The target was an M67 family peptidase from Candidatus Bathyarchaeota.

Target sequence: MLVINKADLEKIVSHAARGFPNEVCGILTGRRRRGAKLVEGVHEITNVLSSPFRYEMDPEEQLRVFEEAEAKSLEVLGFYHSHPYSDASPSAVDRSLASYRGLSYVIYSIPTKSVASFVWNGESFEAEEVRVVAGNRNRLFPLEK

Starting minibinder sequence: MRASGVSEEVAERLIRVFFRMHREEVRAAVRAGDEEKLKSMIRSLGIEPDNPLFRRFYEELRR

The two are predicted to dock like this:
């Protein structure tokens, strides 16, 4: 399960809108807790391909994000990219890059305005629940019924 | 080894940082001789692992 606050999801959506008609990509950092991935950082990465159908992350930017996450004792939880012209389903290209079990592969679809997350199980992508939480967590507000 | 647009130095540093962040999984893969697990981790970084650098990396991890 991937847990992301609304503000961080909006960063992904805004990034996708700014990069249209090309795919955008980025890195999700945070912590794992009781089988959940808790997103704490959304890092925009330059797609070095000017393409609406493919992405490749800038490797120096990727390295900076990884080093920063390590310095803060955060984990790389996964990656995101946008689909400017298709739904949030993994493409054949996305599957060809499928690799490390346990990372989230998040797709935001511009035309459907939907987000989906997938985890590689060794044979295929399995859908992973995405839970969007308010920027104000419940502990910051008294419990209401 | 040829990752598109990636220098060998940057690729090596990416792999090292990522493997440090997943140290327990890397150690388990090495103990099991599971080279495909290690290669899949490298591919997740956008790096193709079919080159002499992977062999040197793997031998280094086995020590």
């Amino acid at each position: 399960m991937l847990v992301i606050n609304k503000a961080d999801l909006e960063k992904i959506v805004s990034h996708a809108a700014r990069g249209f008609p090309n795919e955008v990509c980025g890195i999700l950092t945070g912590r794992r807790r009781r089988g959940a991935k808790l997103v704490e950082g959304v890092h925009e990465i330059t797609n070095v391909l000017s393409s609406p159908f493919r992405y490749e992350m800038d490797p120096e930017e990727q390295l900076r994000v990884f080093e920063e996450a390590e310095a803060k004792s955060l984990e790389v939880l996964g990656f995101y990219h946008s689909h400017p012209y298709s739904d949030a389903s993994p493409s054949a290209v996305d599957r060809s890059l499928a690799s490390y079990r346990g990372l989230s592969y998040v797709i935001y679809s511009i035309p459907t305005k939907s987000v989906a997350s997938f985890v590689w199980n060794g044979e295929s992508f399995e859908a992973e629940e995405v839970r969007v939480v308010a920027g104000n967590r419940n502990r910051l507000f008294p419990l209401e019924k | 080894m040829r990752a598109s647009g990636v220098s060998e130095e940057v690729a090596e540093r990416l792999i090292r940082v990522f493997f440090r962040m997943h140290r327990e999984e890397v150690r388990a893969a090495v103990r099991a001789g599971d080279e495909e697990k290690l290669k899949s981790m490298i591919r997740s970084l956008g790096i193709e692992p079919d080159n002499p650098l992977f062999r040197r990396f793997y031998e280094e991890l086995r020590r």

All structures and binding changes described here were computed predictions rather than measurements.

Engagement of the target by the R20Q variant was predicted to wane. Arg20, on the binder's first helix, had formed a salt bridge with target Glu70, whereas the neutral glutamine only rested against that residue. The lost charge pairing probably explained the decline, and the starting design remained the parent sequence.

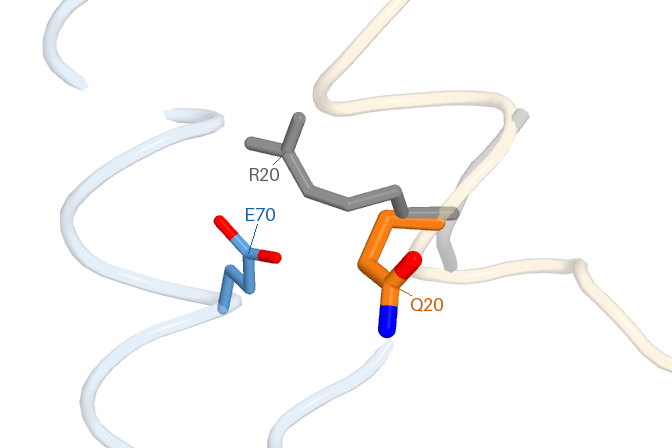
R20Q beside target Glu70, with the old side chain in gray, the new one in orange and target residues in blue. Only one of the repeated predictions is pictured each time, with dashes for its possible hydrogen bonds; the text follows the consensus of the predictions, so the two can differ.

Introduced into the binder's second helix, M41L gave a predicted affinity that was severely compromised. Both methionine and leucine lay against target Tyr100, while binder Met21 exchanged a contact with target Glu75 for one with Phe66. These shifts did not explain so large a loss, although branched leucine may have fitted less well than flexible methionine. Met41 was retained.

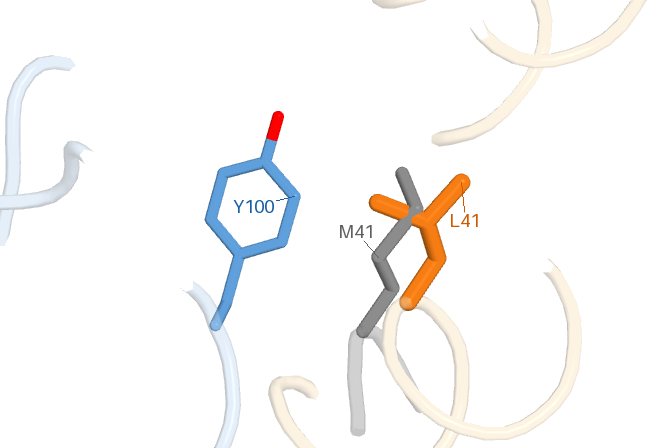
M41L beside target Tyr100.

L45F, also on the second helix, was modelled as a probably worse binder and was set aside. Phenylalanine preserved leucine's backbone hydrogen bond to target Gln62 and its contact with Phe66, and added packing against Gln62. Since no contact was lost, the cause was uncertain, but the ring may have been too bulky for the site.

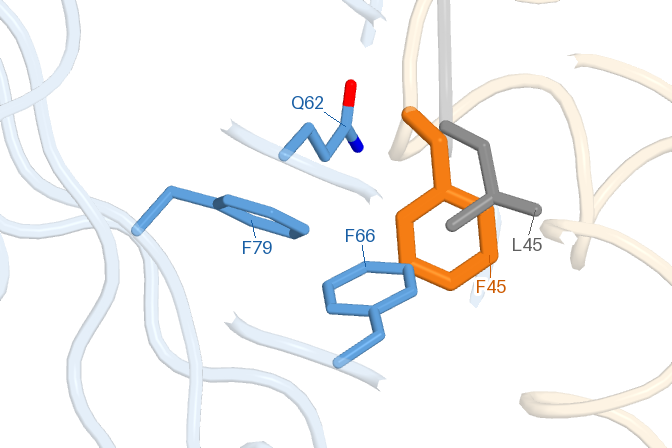
L45F among target Gln62, Phe66 and Phe79.

With R13Y on the first helix, predicted engagement weakened. Tyrosine still lay against target Leu63 but could not reproduce arginine's salt bridge to Glu67. As at binder position 20, a positive charge appeared to suit this acidic stretch of the target, and the arginine was kept.

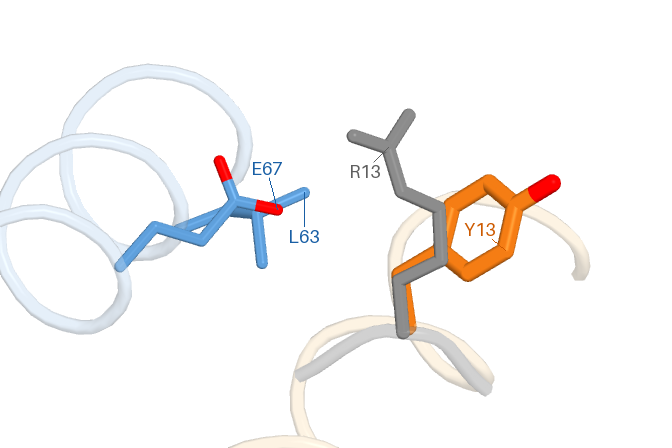
R13Y beside target Leu63 and Glu67.

Placed in the second helix, S44A improved the computed affinity. Both serine and alanine packed against target Tyr100, so the contacts offered no clear explanation. Alanine favors helices and has no hydroxyl to bury beside the aromatic ring, and either property could have helped. This variant became the parent sequence.

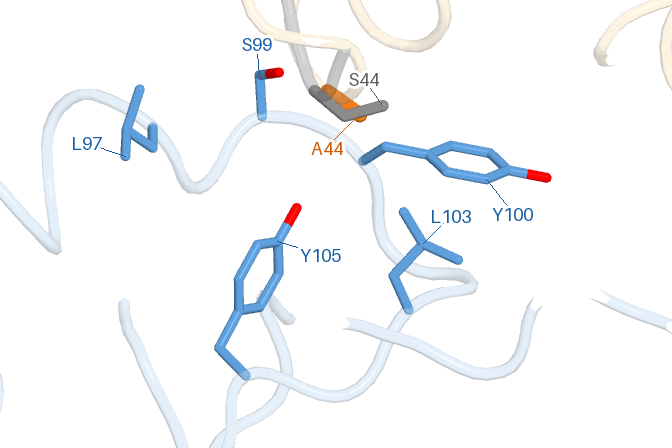
S44A among target Leu97, Ser99, Tyr100, Leu103 and Tyr105.

The neighboring replacement R43K was predicted to be roughly neutral. Lysine kept arginine's positive charge and its contact with target Ser99, and added a hydrogen bond to the backbone of Ser96. The extra bond brought no evident benefit, and the parent sequence stood.

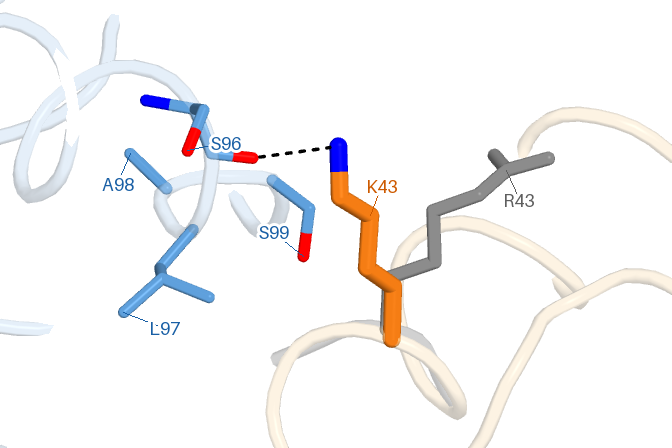
R43K beside target Ser96, Leu97, Ala98 and Ser99.

Modelled engagement by the H22Q variant declined. His22, on the first helix, had only grazed target Tyr100 in the parent sequence, and glutamine packed against it more fully. However, binder Met21 lost contact with target Glu70, as did binder Ser40 with target Ser99. These losses may have outweighed the local gain, and the replacement was dropped.

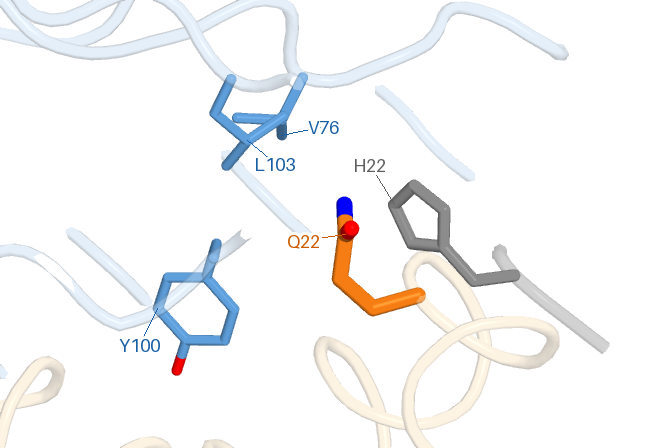
H22Q among target Val76, Tyr100 and Leu103.

Introduced into the first helix, V10L left the predicted affinity essentially conserved. Leucine retained valine's contacts with target Pro59 and Glu60 and also reached Leu63. Elsewhere, binder Val17 gained a contact with target Glu67, while binder Leu45 lost its backbone hydrogen bond to target Gln62. Gains and losses may have cancelled, and valine was kept.

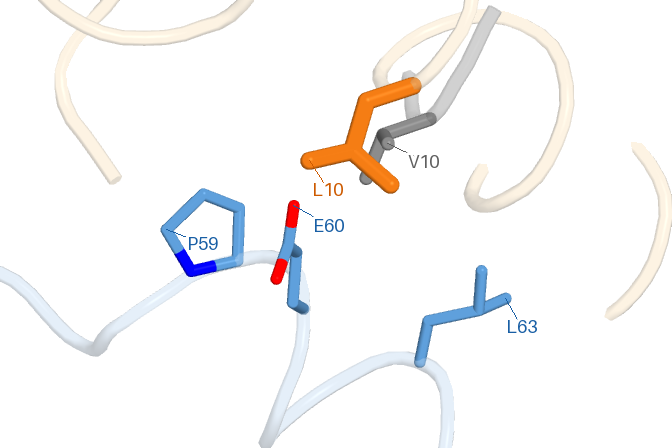
V10L beside target Pro59, Glu60 and Leu63.

V10T, at the same position, was modelled as a probably neutral change. Threonine, similar in shape to valine, kept the packing against target Pro59 and Glu60 and hydrogen-bonded to the latter, while the bond from binder Leu45 to target Gln62 again disappeared. Position 10 thus seemed tolerant of modest changes in size or polarity, and the variant was not carried forward.

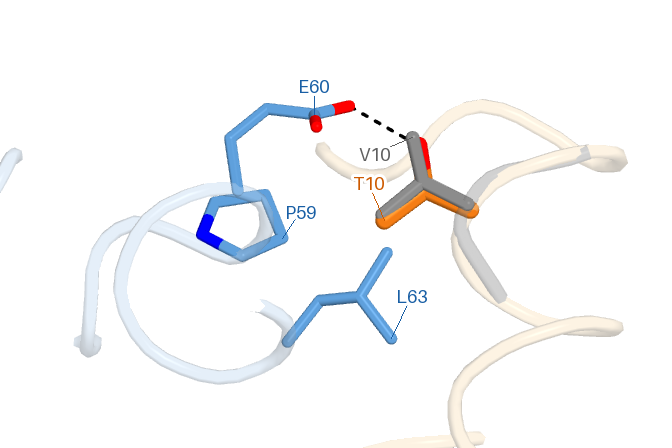
V10T beside target Pro59, Glu60 and Leu63.

Engagement by the H22R variant was predicted to intensify. Where histidine had scarcely reached target Tyr100, arginine hydrogen-bonded to it and to the backbones of target Val76 and Gly102. Binder Ser40 meanwhile traded a backbone hydrogen bond to target Ser99 for packing against Tyr100. Arginine's reach and multiple donors probably allowed bonds unavailable to histidine or glutamine, offsetting its proximity to the like-charged target Arg32. H22R joined S44A in the parent sequence.

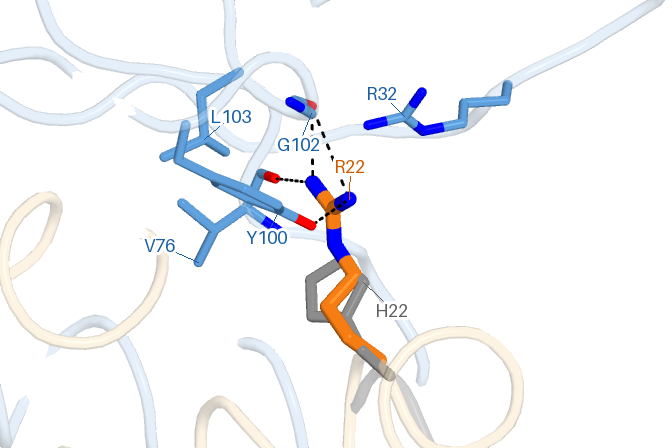
H22R among target Arg32, Val76, Tyr100, Gly102 and Leu103.

On the second helix, S40Y gave an expected affinity close to that of the parent sequence. Tyrosine touched target Ser99 and Tyr100, as serine had, and binder Val10 lost contact with target Glu60. The ring apparently found room but no new partner, and serine was retained.

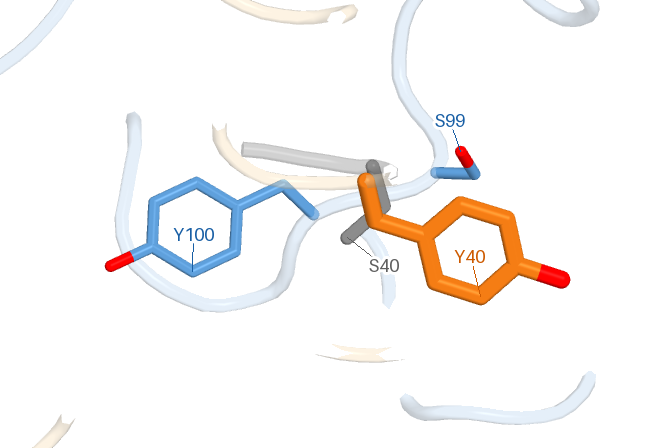
S40Y beside target Ser99 and Tyr100.

M41Y was predicted to be a far worse binder and was rejected. Tyrosine lay against target Ser99 instead of Tyr100, and binder Arg22 and Glu25 both lost their hydrogen bonds to Tyr100. Binder Val17 also parted from target Glu70, although binder Met21 gained contact with target Phe66. Together with M41L, this suggested that slender methionine fitted beside Tyr100 in a way that neither a branched nor an aromatic side chain could match.

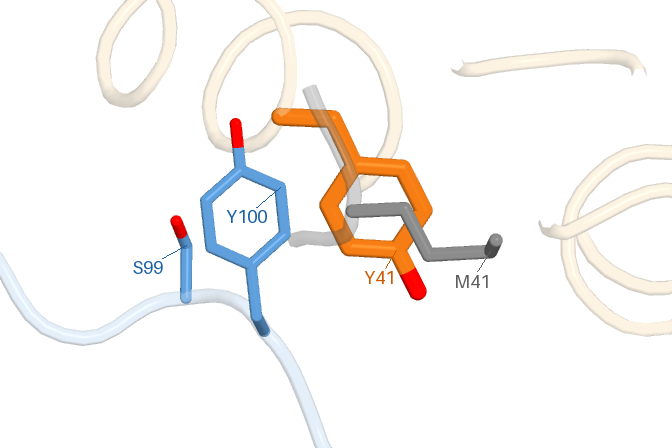
M41Y beside target Ser99 and Tyr100.

With L14H, computed engagement fell sharply. Leu14, on the first helix, had nestled against target Gln62, Leu63 and Phe66, whereas the variant could not be placed reliably on the target. Its contacts were therefore unknown, but a rigid, polar ring plausibly suited this largely hydrophobic site poorly. Leucine was kept.

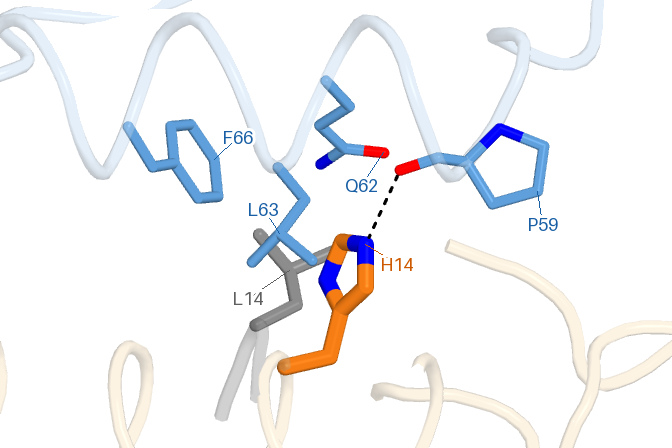
L14H among target Pro59, Gln62, Leu63 and Phe66.

Introduced into the second helix, L45W greatly compromised the predicted affinity and was discarded. Leucine had packed against target Phe66 and made a backbone hydrogen bond to Gln62, but no dependable arrangement emerged with tryptophan. Given the smaller loss with phenylalanine, the result was consistent with limited room at this position.

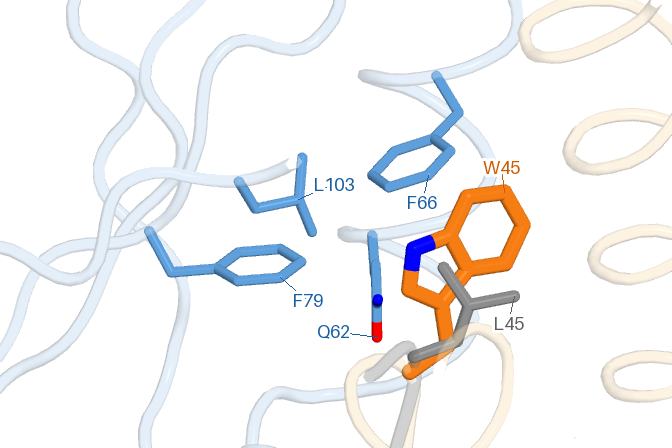
L45W, overlaid on the parent sequence's pose, among target Gln62, Phe66, Phe79 and Leu103.

The variant combining R13Y and L45E was modelled as a much worse binder and was not adopted. Its position on the target was uncertain. It lacked both the arginine that had paired with target Glu67 and the leucine that had covered target Phe66. R13Y had already been unfavorable alone, and a carboxylate beside Phe66 could have added a penalty, but the two contributions could not be separated.

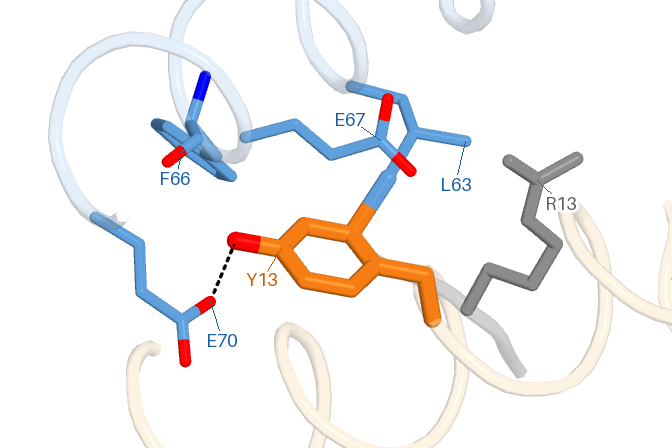
R13Y among target Leu63, Phe66, Glu67 and Glu70.

Engagement by the variant carrying both V6M and R43K was predicted to strengthen. In the loop before the first helix, Val6 had made no stable contact, whereas the longer methionine reached target Pro59. Arg43 had only brushed target Leu97 and Ser99, whereas lysine packed against Ser99 and hydrogen-bonded to the Ser96 backbone.

Elsewhere, binder Arg22 gained a salt bridge to target Glu75, binder Met21 shifted from target Glu75 to Phe66, and binder Val10 lost contact with target Glu60. Binder Ser40 recovered its backbone bond to target Ser99 while leaving Tyr100. R43K had been neutral in an earlier background and V6M was never examined alone, so neither could be credited individually. Both entered the parent sequence.

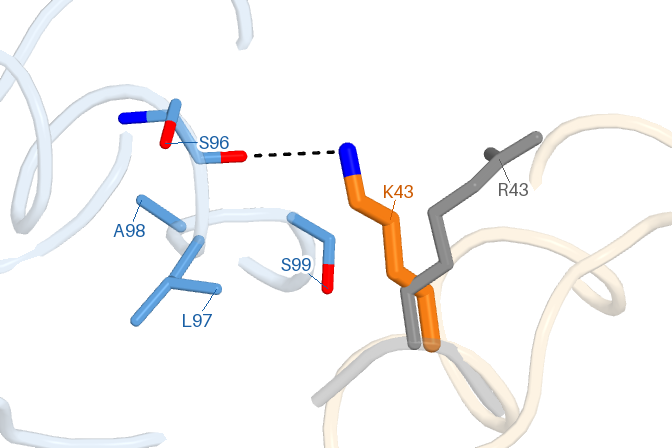
R43K beside target Ser96, Leu97, Ala98 and Ser99.

Placed in the first helix, L14F gave a much lower predicted affinity and was not retained. Phenylalanine touched target Gln62, Leu63 and Phe66, just as leucine had. However, binder Met21 lost contact with target Ala69, and binder Lys43 and Leu45 lost their hydrogen bonds to target Ser96 and Gln62, respectively. The larger ring may have displaced both helices. Taken with L14H, this implied that the site depended on leucine's shape as well as its hydrophobicity.

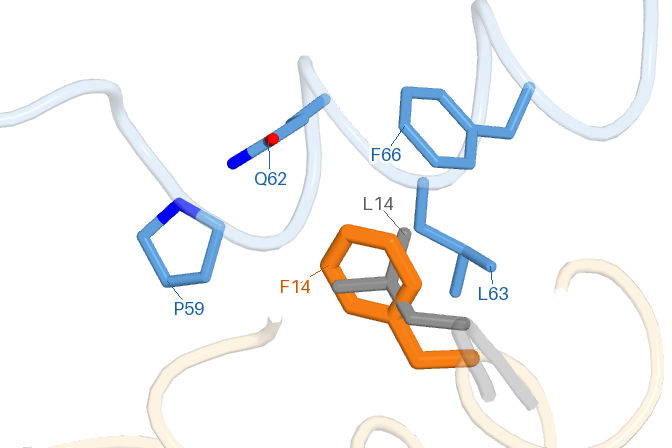
L14F among target Pro59, Gln62, Leu63 and Phe66.

The best design overall carried V6M, H22R, R43K and S44A. It was predicted to bind far better than the starting design, with a confidently modelled interface.

Final sequence: MRASGMSEEVAERLIRVFFRMRREEVRAAVRAGDEEKLKSMIKALGIEPDNPLFRRFYEELRR

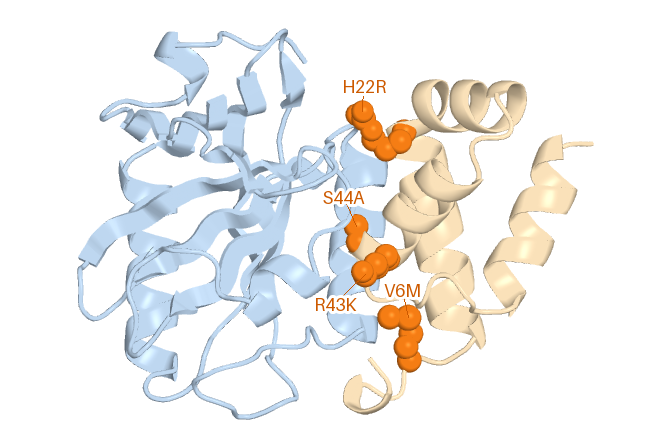
The whole final complex, with the target in pale blue, the binder in pale orange and side chains that differ from the start as orange spheres.

Overall, the predictions favored a binder that met the target helix bearing Leu63 and Phe66 with leucines at positions 14 and 45, and paired target Glu67 and Glu70 with arginines at positions 13 and 20. Around target Tyr100, they favored a flexible methionine at binder position 41, a small nonpolar alanine at 44 and a long, hydrogen-bonding arginine at 22. Binder Met6 and Lys43 were favored as a pair, while positions 10 and 40 tolerated the replacements examined. The changes to avoid, by these predictions, were rings at positions 14 and 45, branched or aromatic substitutes for Met41, glutamine at 22, and loss of the positive charges facing the target's glutamates.